# Minibinder design against Aeropyrum pernix phosphomevalonate dehydratase small subunit

The target is the small subunit of phosphomevalonate dehydratase from Aeropyrum pernix.

Target sequence: MEVLRYRSRPIVGGEAEGPAVVIDSLSFYGEVDPETGVTSGGKPLAGRVAAIRRSRGSTVGSYVIYALKENGVAPLAILMERAEPIVIAGCVLAGIPLYDGLPPEFFERVRDGYRVRVHSDGLVEVLGPGQP

Starting minibinder sequence: PPPGAVRIATVFNRAAPNRGFAVDFYQDEDGEISVEVRPLEPNVDPELLELAREAFELNLEDALNRLIVDRLKDRAEAAAAQ

In silico complex, binder last:
């Protein structure tokens, strides 16, 4: 697969590279275990570049995001179509890299386990399927 | 900040390039909490600053409570290590 490149807006800075986890819609409060970093759908966030297209839920979701970092199970970065206030506040508090402005095509092209690299300036590279 | 408000906490957002800002929490004489977002670099996007202000205003109580708890835990751990 050739490398795909996307522009994003940095909200909380930080470089990251790792296997992707792709989620179309996530409620941090309702669907994420803050102690394990595993979603109710069984997807781990820890150590992944989390391509989460949209978030749902109440303002208490920022508490869950902060707890993920506190418990050592936070994603390497969060990539979104448009970051919502609860995600912004949580990521600023936790120091979790956060980028938005990613187009719908990004979320349709990236699959779980793909290697994704995020640069501090907002360049996102999809480097291809991870190795078995 | 409102007249007479005192800054009680600051969160520094790590950013690069030119994305750096801080979130200052103030408390006025009546005990009401407010936030201000200030750039740490001269060219930080004003839209980003406003977005951050809105984010923290919607999460004000929870964000401040978390910061206070973490400060107290850090102080307790440092004291125990002495």
């Amino acid at each position: 697969m050739e490398v795909l490149r996307y522009r994003s807006r940095p909200i909380v800075g930080g470089e990251a590279e790792g296997p992707a986890v792709v989620i179309d819609s996530l409620s941090f409060y309702g669907e994420v275990d803050p102690e394990t970093g595993v979603t109710s759908g069984g997807k781990p966030l820890a150590g992944r570049v989390a391509a989460i297209r949209r978030s749902r839920g109440s303002t208490v979701g920022s508490y869950v995001i902060y707890a993920l970092k506190e418990n050592g199970v936070a994603p390497l970065a969060i990539l979104m179509e448009r970051a919502e206030p609860i995600v912004i506040a949580g990521c600023v508090l936790a120091g979790i890299p956060l980028y938005d402005g990613l187009p719908p095509e990004f979320f349709e092209r990236v699959r779980d386990g793909y290697r994704v690299r995020v640069h501090s300036d907002g360049l996102v590279e999809v480097l291809g399927p991870g190795q078995p | 900040p409102p007249p007479g408000a005192v800054r009680i906490a600051t969160v520094f957002n790590r950013a690069a390039p030119n994305r750096g800002f801080a979130v200052d929490f103030y408390q006025d004489e009546d005990g009401e909490i407010s936030v201000e977002v200030r750039p740490l670099e001269p060219n930080v996007d004003p839209e980003l600053l406003e977005l951050a202000r809105e984010a923290f205003e919607l999460n004000l109580e929870d964000a401040l409570n978390r910061l206070i708890v973490d400060r107290l835990k850090d102080r307790a751990e440092a004291a125990a290590a002495q």

Every structure and every effect on binding described here comes from computation, not experiment.

## Step 1: Pro39→Ser/Glu41→Asp/Phe56→Leu/Ala63→Pro

Against the starting design, the first parent, the Pro39→Ser/Glu41→Asp/Phe56→Leu/Ala63→Pro variant loses on predicted affinity. Phe56, in binder helix 1, rests on target Ala89, Val92 and Leu93, whereas leucine misses Val92. Binder position 63 gives up a faint contact with target Leu93, and the binder shifts. Its positions 39 and 41 make no lasting contact, so reduced hydrophobic cover or a proline straining helix 2 is the likelier cause.

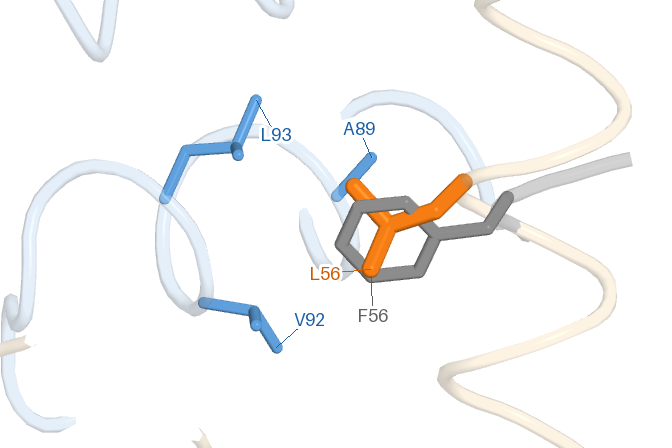
Phe56→Leu, with the old side chain gray, the new one orange, and target Ala89, Val92 and Leu93 blue. Dashes in these pictures mark polar contacts in a single prediction; the discussion ignores those that don't recur across predictions.

## Step 2: Pro17→Gln/Phe56→Asn/Leu58→Phe/Ala63→Leu

The predicted verdict on Pro17→Gln/Phe56→Asn/Leu58→Phe/Ala63→Leu is that it strongly destabilizes binding. The variant cannot be placed reliably on the target. Polar asparagine plausibly suits the hydrophobic patch under binder Phe56 poorly. However, the mutations also enlarge binder positions 58 and 63, beside target Pro85 and Leu93, so crowding may contribute.

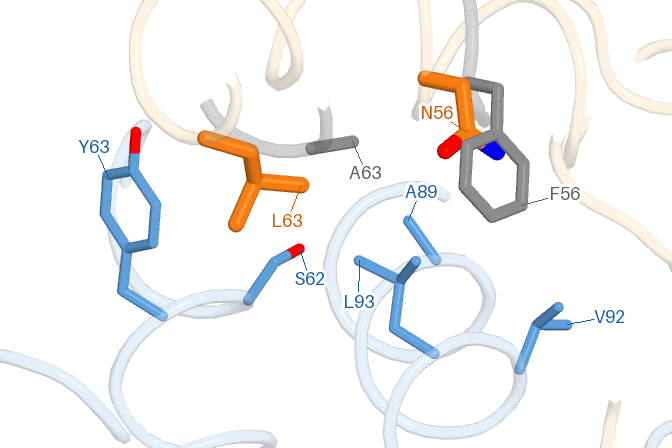
Ala63→Leu and Phe56→Asn, with target Ala89, Val92 and Leu93.

## Step 3: Glu41→Asp/Asn59→Ser

The Glu41→Asp/Asn59→Ser variant's modelled affinity appears far lower than the parent's. Asn59, in binder helix 1, hydrogen-bonds to target Ser62 and lies against target Ala89, but the variant has no dependable binding mode. Serine may be too short to fill this site. That seems likelier than an effect from binder loop position 41, although neither mutation is tested alone.

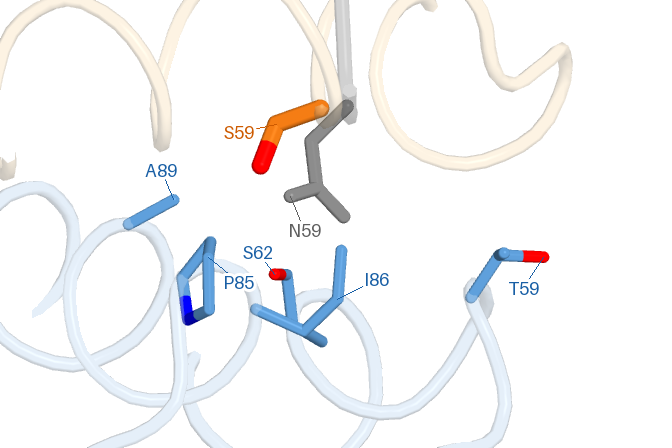
Asn59→Ser, with target Thr59, Ser62 and Ala89.

## Step 4: Pro17→His/Arg66→Phe

With the parent as the baseline, Pro17→His/Arg66→Phe leaves predicted affinity about level. In binder helix 2, Phe66 keeps arginine's contact with target Tyr66 and adds target Tyr63 and Leu93, while binder His17 reaches target Asp121. Losses elsewhere, including the backbone hydrogen bond between binder Arg14 and target Gly13, may offset these gains.

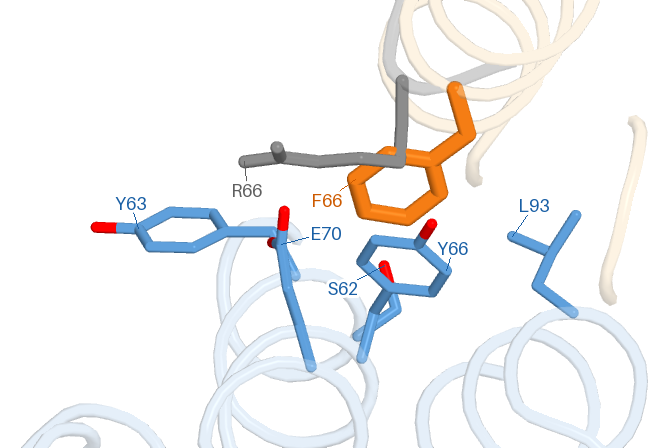
Arg66→Phe, with target Tyr63, Tyr66 and Leu93.

## Step 5: Asn59→Phe

Against the parent, the Asn59→Phe variant wins on predicted affinity by a wide margin and becomes the new parent. The ring gives up the hydrogen bond to target Ser62 and instead sits against target Ser62, Ala89 and Leu93. This site apparently rewards nonpolar bulk over a polar bond, which also fits the serine result in step 3.

Elsewhere, binder Asn65 gains hydrogen bonds to the backbone of target Thr59 and Tyr63, while binder Asn13 and Arg14 lose theirs to target Ile11 and Gly13.

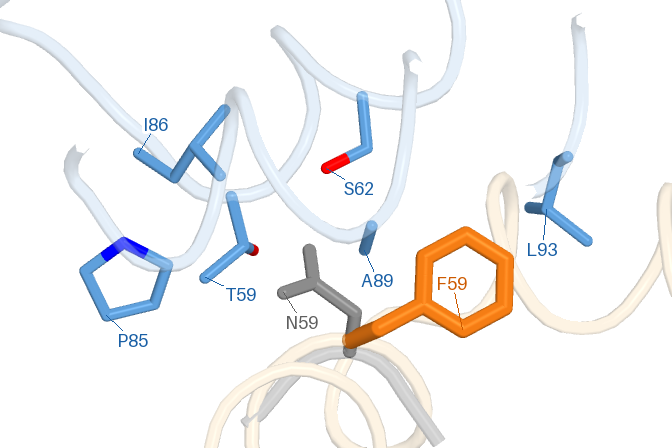
Asn59→Phe, with target Ser62, Ala89 and Leu93.

## Step 6: Val11→Ile/Phe21→Tyr/Asp62→Asn/Asn65→Asp

Val11→Ile/Phe21→Tyr/Asp62→Asn/Asn65→Asp is computed to be about neutral for binding, so the parent stays. Binder Ile11 covers target Val92 and Leu93 as valine does, but binder Tyr21 only grazes that valine. Binder Asn62 adds a hydrogen bond to the backbone of target Thr59 as binder Asp65 loses one, so the changes may cancel.

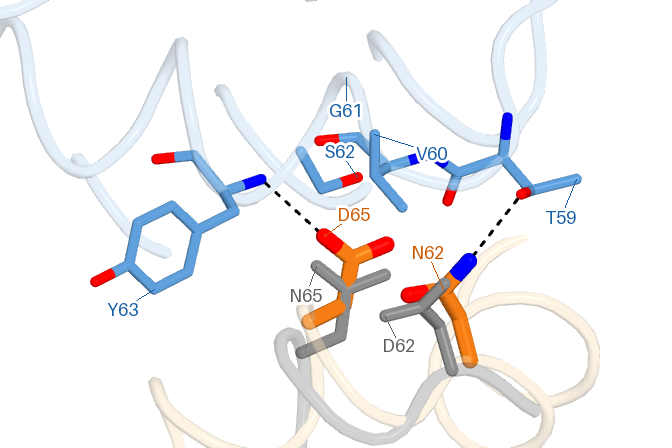
Asn65→Asp and Asp62→Asn, with target Thr59, Val60 and Tyr63.

## Step 7: Pro1→Met/Leu58→Glu/Leu64→Glu/Arg71→Asp

The expected affinity of the Pro1→Met/Leu58→Glu/Leu64→Glu/Arg71→Asp variant seems the same as the parent's. Binder Glu58 still meets target Pro85, but binder Glu64 largely withdraws from target Val60 and Tyr63. Binder Asp71 replaces a salt bridge to target Glu70 with a like-charge approach, while hydrogen-bonding to target Tyr66. Renewed contacts from binder Asn13 may compensate for the losses.

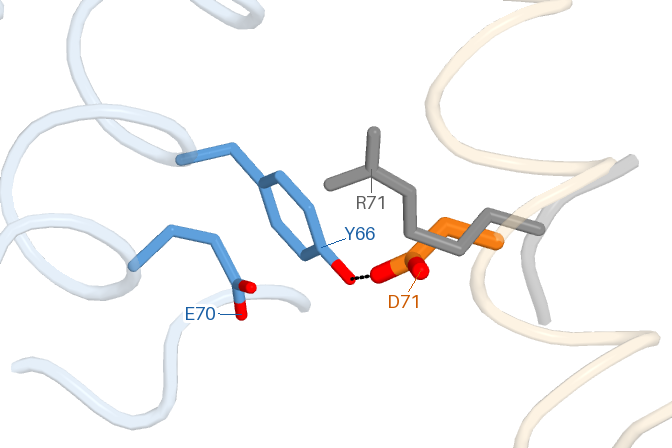
Arg71→Asp, with target Tyr66 and Glu70.

## Step 8: Leu51→Gln/Leu64→Val/Asn65→Ser/Arg75→Phe

Relative to the parent, Leu51→Gln/Leu64→Val/Asn65→Ser/Arg75→Phe keeps predicted affinity near baseline. Binder Gln51 trades contact with target Ile88 for a hydrogen bond to target Arg9, and binder Val64 keeps leucine's partners. Binder Ser65 and Phe75 lose their polar links, including a salt bridge to target Glu70. Either those links matter little, or binder Asn13, which engages again, makes up for them.

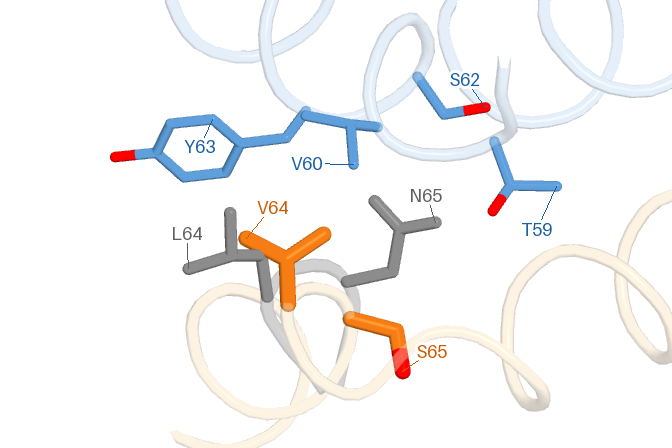
Leu64→Val and Asn65→Ser, with target Thr59, Val60 and Tyr63.

## Step 9: Pro46→Glu/Asp70→Leu

The Pro46→Glu/Asp70→Leu variant beats the parent on modelled affinity and is carried forward. Neither position holds a lasting contact before or after. Binder Asn13 engages target Ile11, Val12 and Val92, but it also does so in the ties of steps 7 and 8, so the contacts do not explain the gain. Both new residues favor helices more than the old ones and may steady the binder's fold.

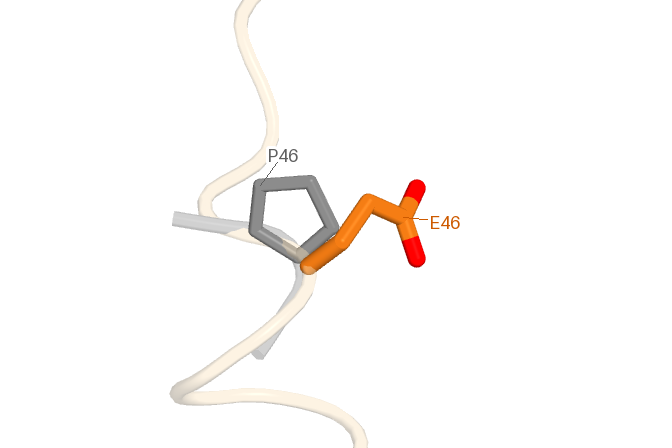
Pro46→Glu, with no target residue near enough to draw.

## Step 10: Val11→Trp/Arg14→Thr

The computed verdict on Val11→Trp/Arg14→Thr is slightly destabilizing for binding. In binder strand 1, Trp11 stays on target Val92 and Leu93 and adds a hydrogen bond to that valine's backbone. Binder Thr14 preserves the backbone pairing with target Gly13. Neighboring Ala15 in the binder, however, loses its hold on target Ile11 and Gly13, which may outweigh the additions.

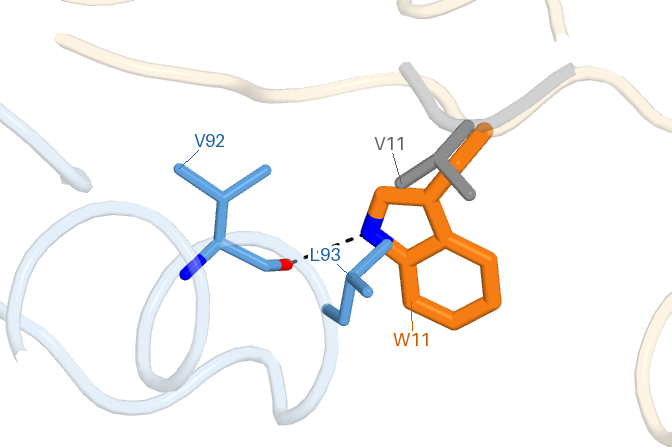
Val11→Trp, with target Val92 and Leu93.

## Step 11: Gly20→Ala

Compared with the parent, the Gly20→Ala variant has a far lower predicted affinity. Neither residue at this strand 2 position has a lasting target contact, yet the binder shifts. Its Val11 leaves target Leu93, and its Asn13 loses the hydrogen bond to target Ile11. Glycine may allow a backbone shape or tight internal fit that an added methyl group disrupts.

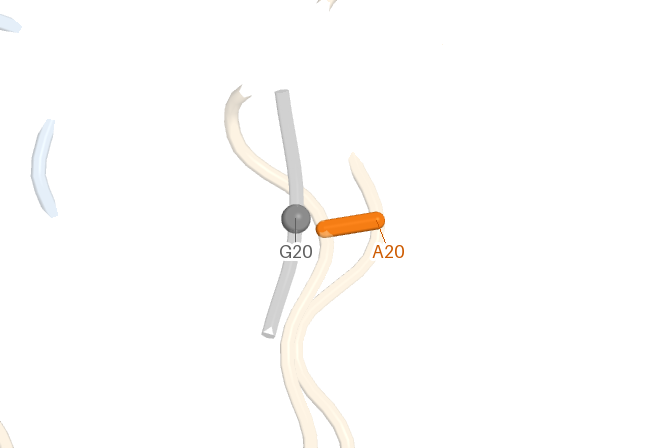
Gly20→Ala, with no target residue within drawing range.

## Step 12: Val6→Ile

Val6→Ile holds expected affinity at about the parent's baseline. This strand 1 position has no persistent target contact with either side chain, and the similar β-branched residue is apparently tolerated. Binder Glu47 loses its salt bridge to target Arg9, suggesting that this pair is not essential.

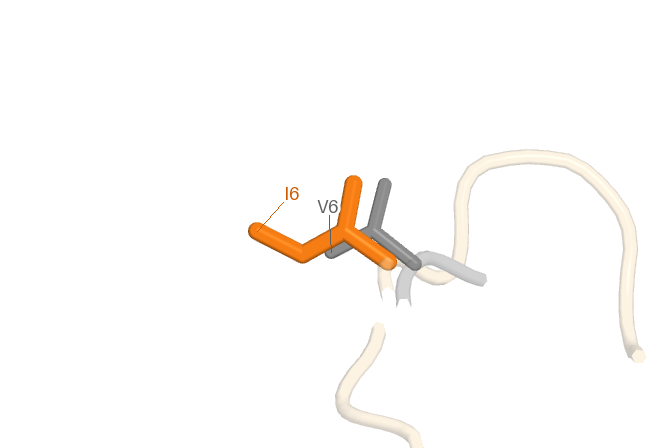
Val6→Ile, with no target residue close enough to show.

## Step 13: Pro17→Leu/Leu58→Tyr

Against the parent, the Pro17→Leu/Leu58→Tyr variant ties on predicted affinity. Binder Tyr58 exchanges leucine's contact with target Pro85 for target Thr59 and Ile86, seemingly an even trade. Binder loop position 17 remains marginal, brushing target Asp121 instead of Ser120.

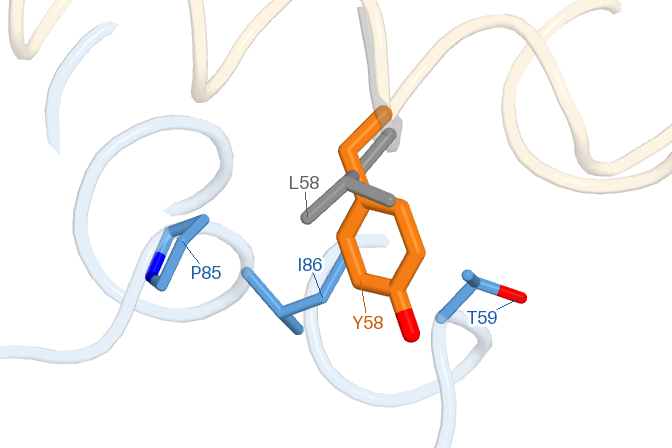
Leu58→Tyr, with target Thr59, Pro85 and Ile86.

## Step 14: Phe12→Pro

Phe12→Pro is modelled as roughly neutral for binding, and the parent stays. Neither residue engages the target steadily, although binder Phe21 loses contact with target Val92. Proline often disrupts strands because it lacks a backbone NH, but this position in strand 1 appears to accept it.

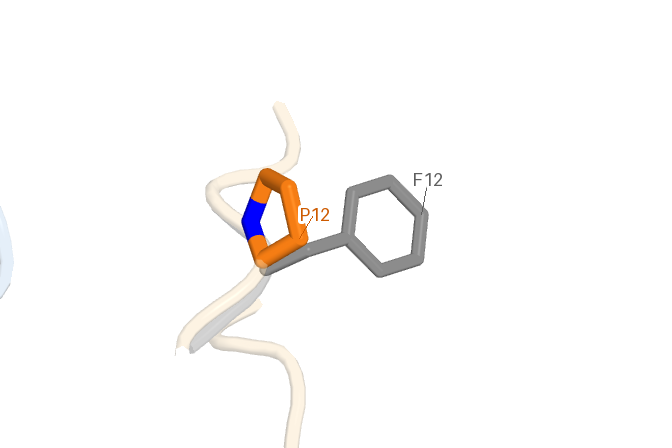
Phe12→Pro, with no target residue near enough to draw.

## Step 15: Ile8→Lys/Phe12→Pro/Glu41→Asp/Lys73→Phe

The Ile8→Lys/Phe12→Pro/Glu41→Asp/Lys73→Phe variant's predicted affinity appears slightly higher than the parent's, and it becomes the parent. These positions, spread over strand 1, a loop and helix 2, make no lasting target contact before or after, so the contacts offer no explanation. Phe12→Pro is neutral alone, which points to the other mutations or to the combination.

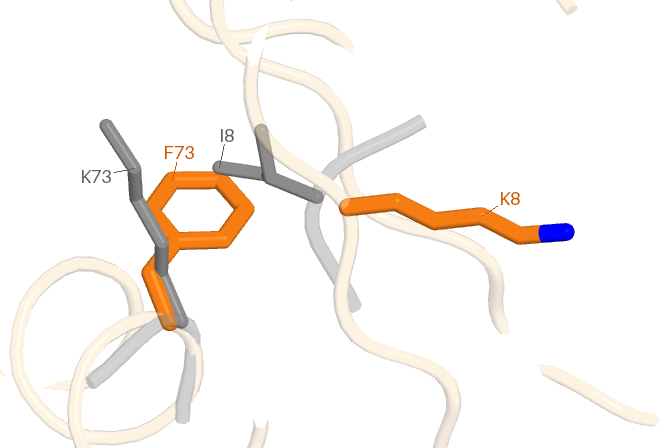
Ile8→Lys and Lys73→Phe, with no target residue within drawing range.

## Step 16: Arg14→Leu/Ala15→Leu/Leu64→Ile/Arg75→Ile

With the parent as the baseline, Arg14→Leu/Ala15→Leu/Leu64→Ile/Arg75→Ile leaves computed affinity essentially unchanged. Binder positions 14 and 15 lose their backbone bonds to target Gly13, but binder Asn13 gains one and binder Leu15 extends onto target Val12, perhaps in compensation. Binder Ile64 stays on target Tyr63. Binder Ile75 gives up arginine's polar links to target Tyr66 and Glu70, again with no evident net cost.

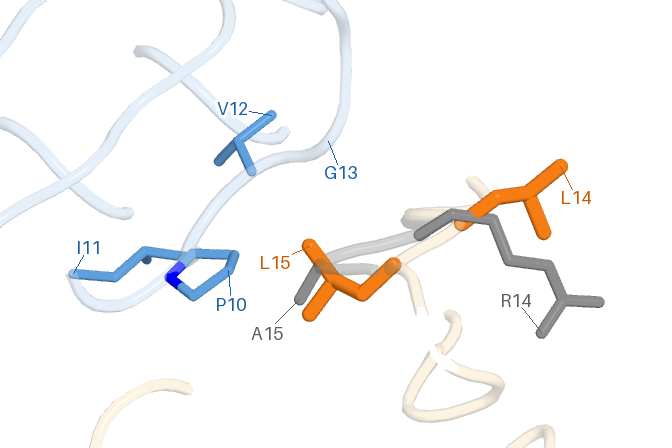
Ala15→Leu and Arg14→Leu, with target Pro10, Ile11, Val12 and Gly13.

## The resulting design

The best design is the step 15 variant, carrying Ile8→Lys/Phe12→Pro/Glu41→Asp/Pro46→Glu/Asn59→Phe/Asp70→Leu/Lys73→Phe. It is predicted to bind far better than the starting design, with a confidently modelled interface.

Final sequence: PPPGAVRKATVPNRAAPNRGFAVDFYQDEDGEISVEVRPLDPNVDEELLELAREAFELFLEDALNRLIVLRLFDRAEAAAAQ

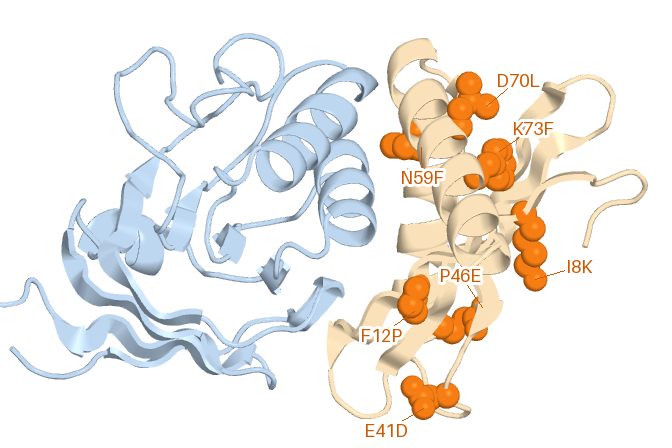
The whole final complex, with the target pale blue, the binder pale orange and side chains that differ from the start as orange spheres.

## What this target wants from a binder

The predictions favor hydrophobic cover over target Pro85, Ile88, Ala89, Val92 and Leu93. Binder Phe59 has the clearest support, since it brings a large gain alone. Binder Phe56 lies on the same patch, with nonpolar Val11, Phe25, Leu51 and Ala55 around it. Variants replacing Phe56 fare worse, but they also replace binder Ala63, so an aromatic at 56 and a small residue at 63 are best kept together.

Binder residues 13 to 16 run along target Pro10 to Gly13, hydrogen-bonding through their backbone and Asn13. Binder positions 58, 64, 65, 71 and 75 accept varied side chains in combined mutations, and the salt bridges to target Arg9 and Glu70 appear dispensable. Away from the interface, helix-friendly Glu46 and Leu70 are favored as a pair in the binder.

The predictions argue against a small polar side chain at binder position 56 or 59, and against replacing binder Gly20, where even alanine causes a large loss in expected affinity.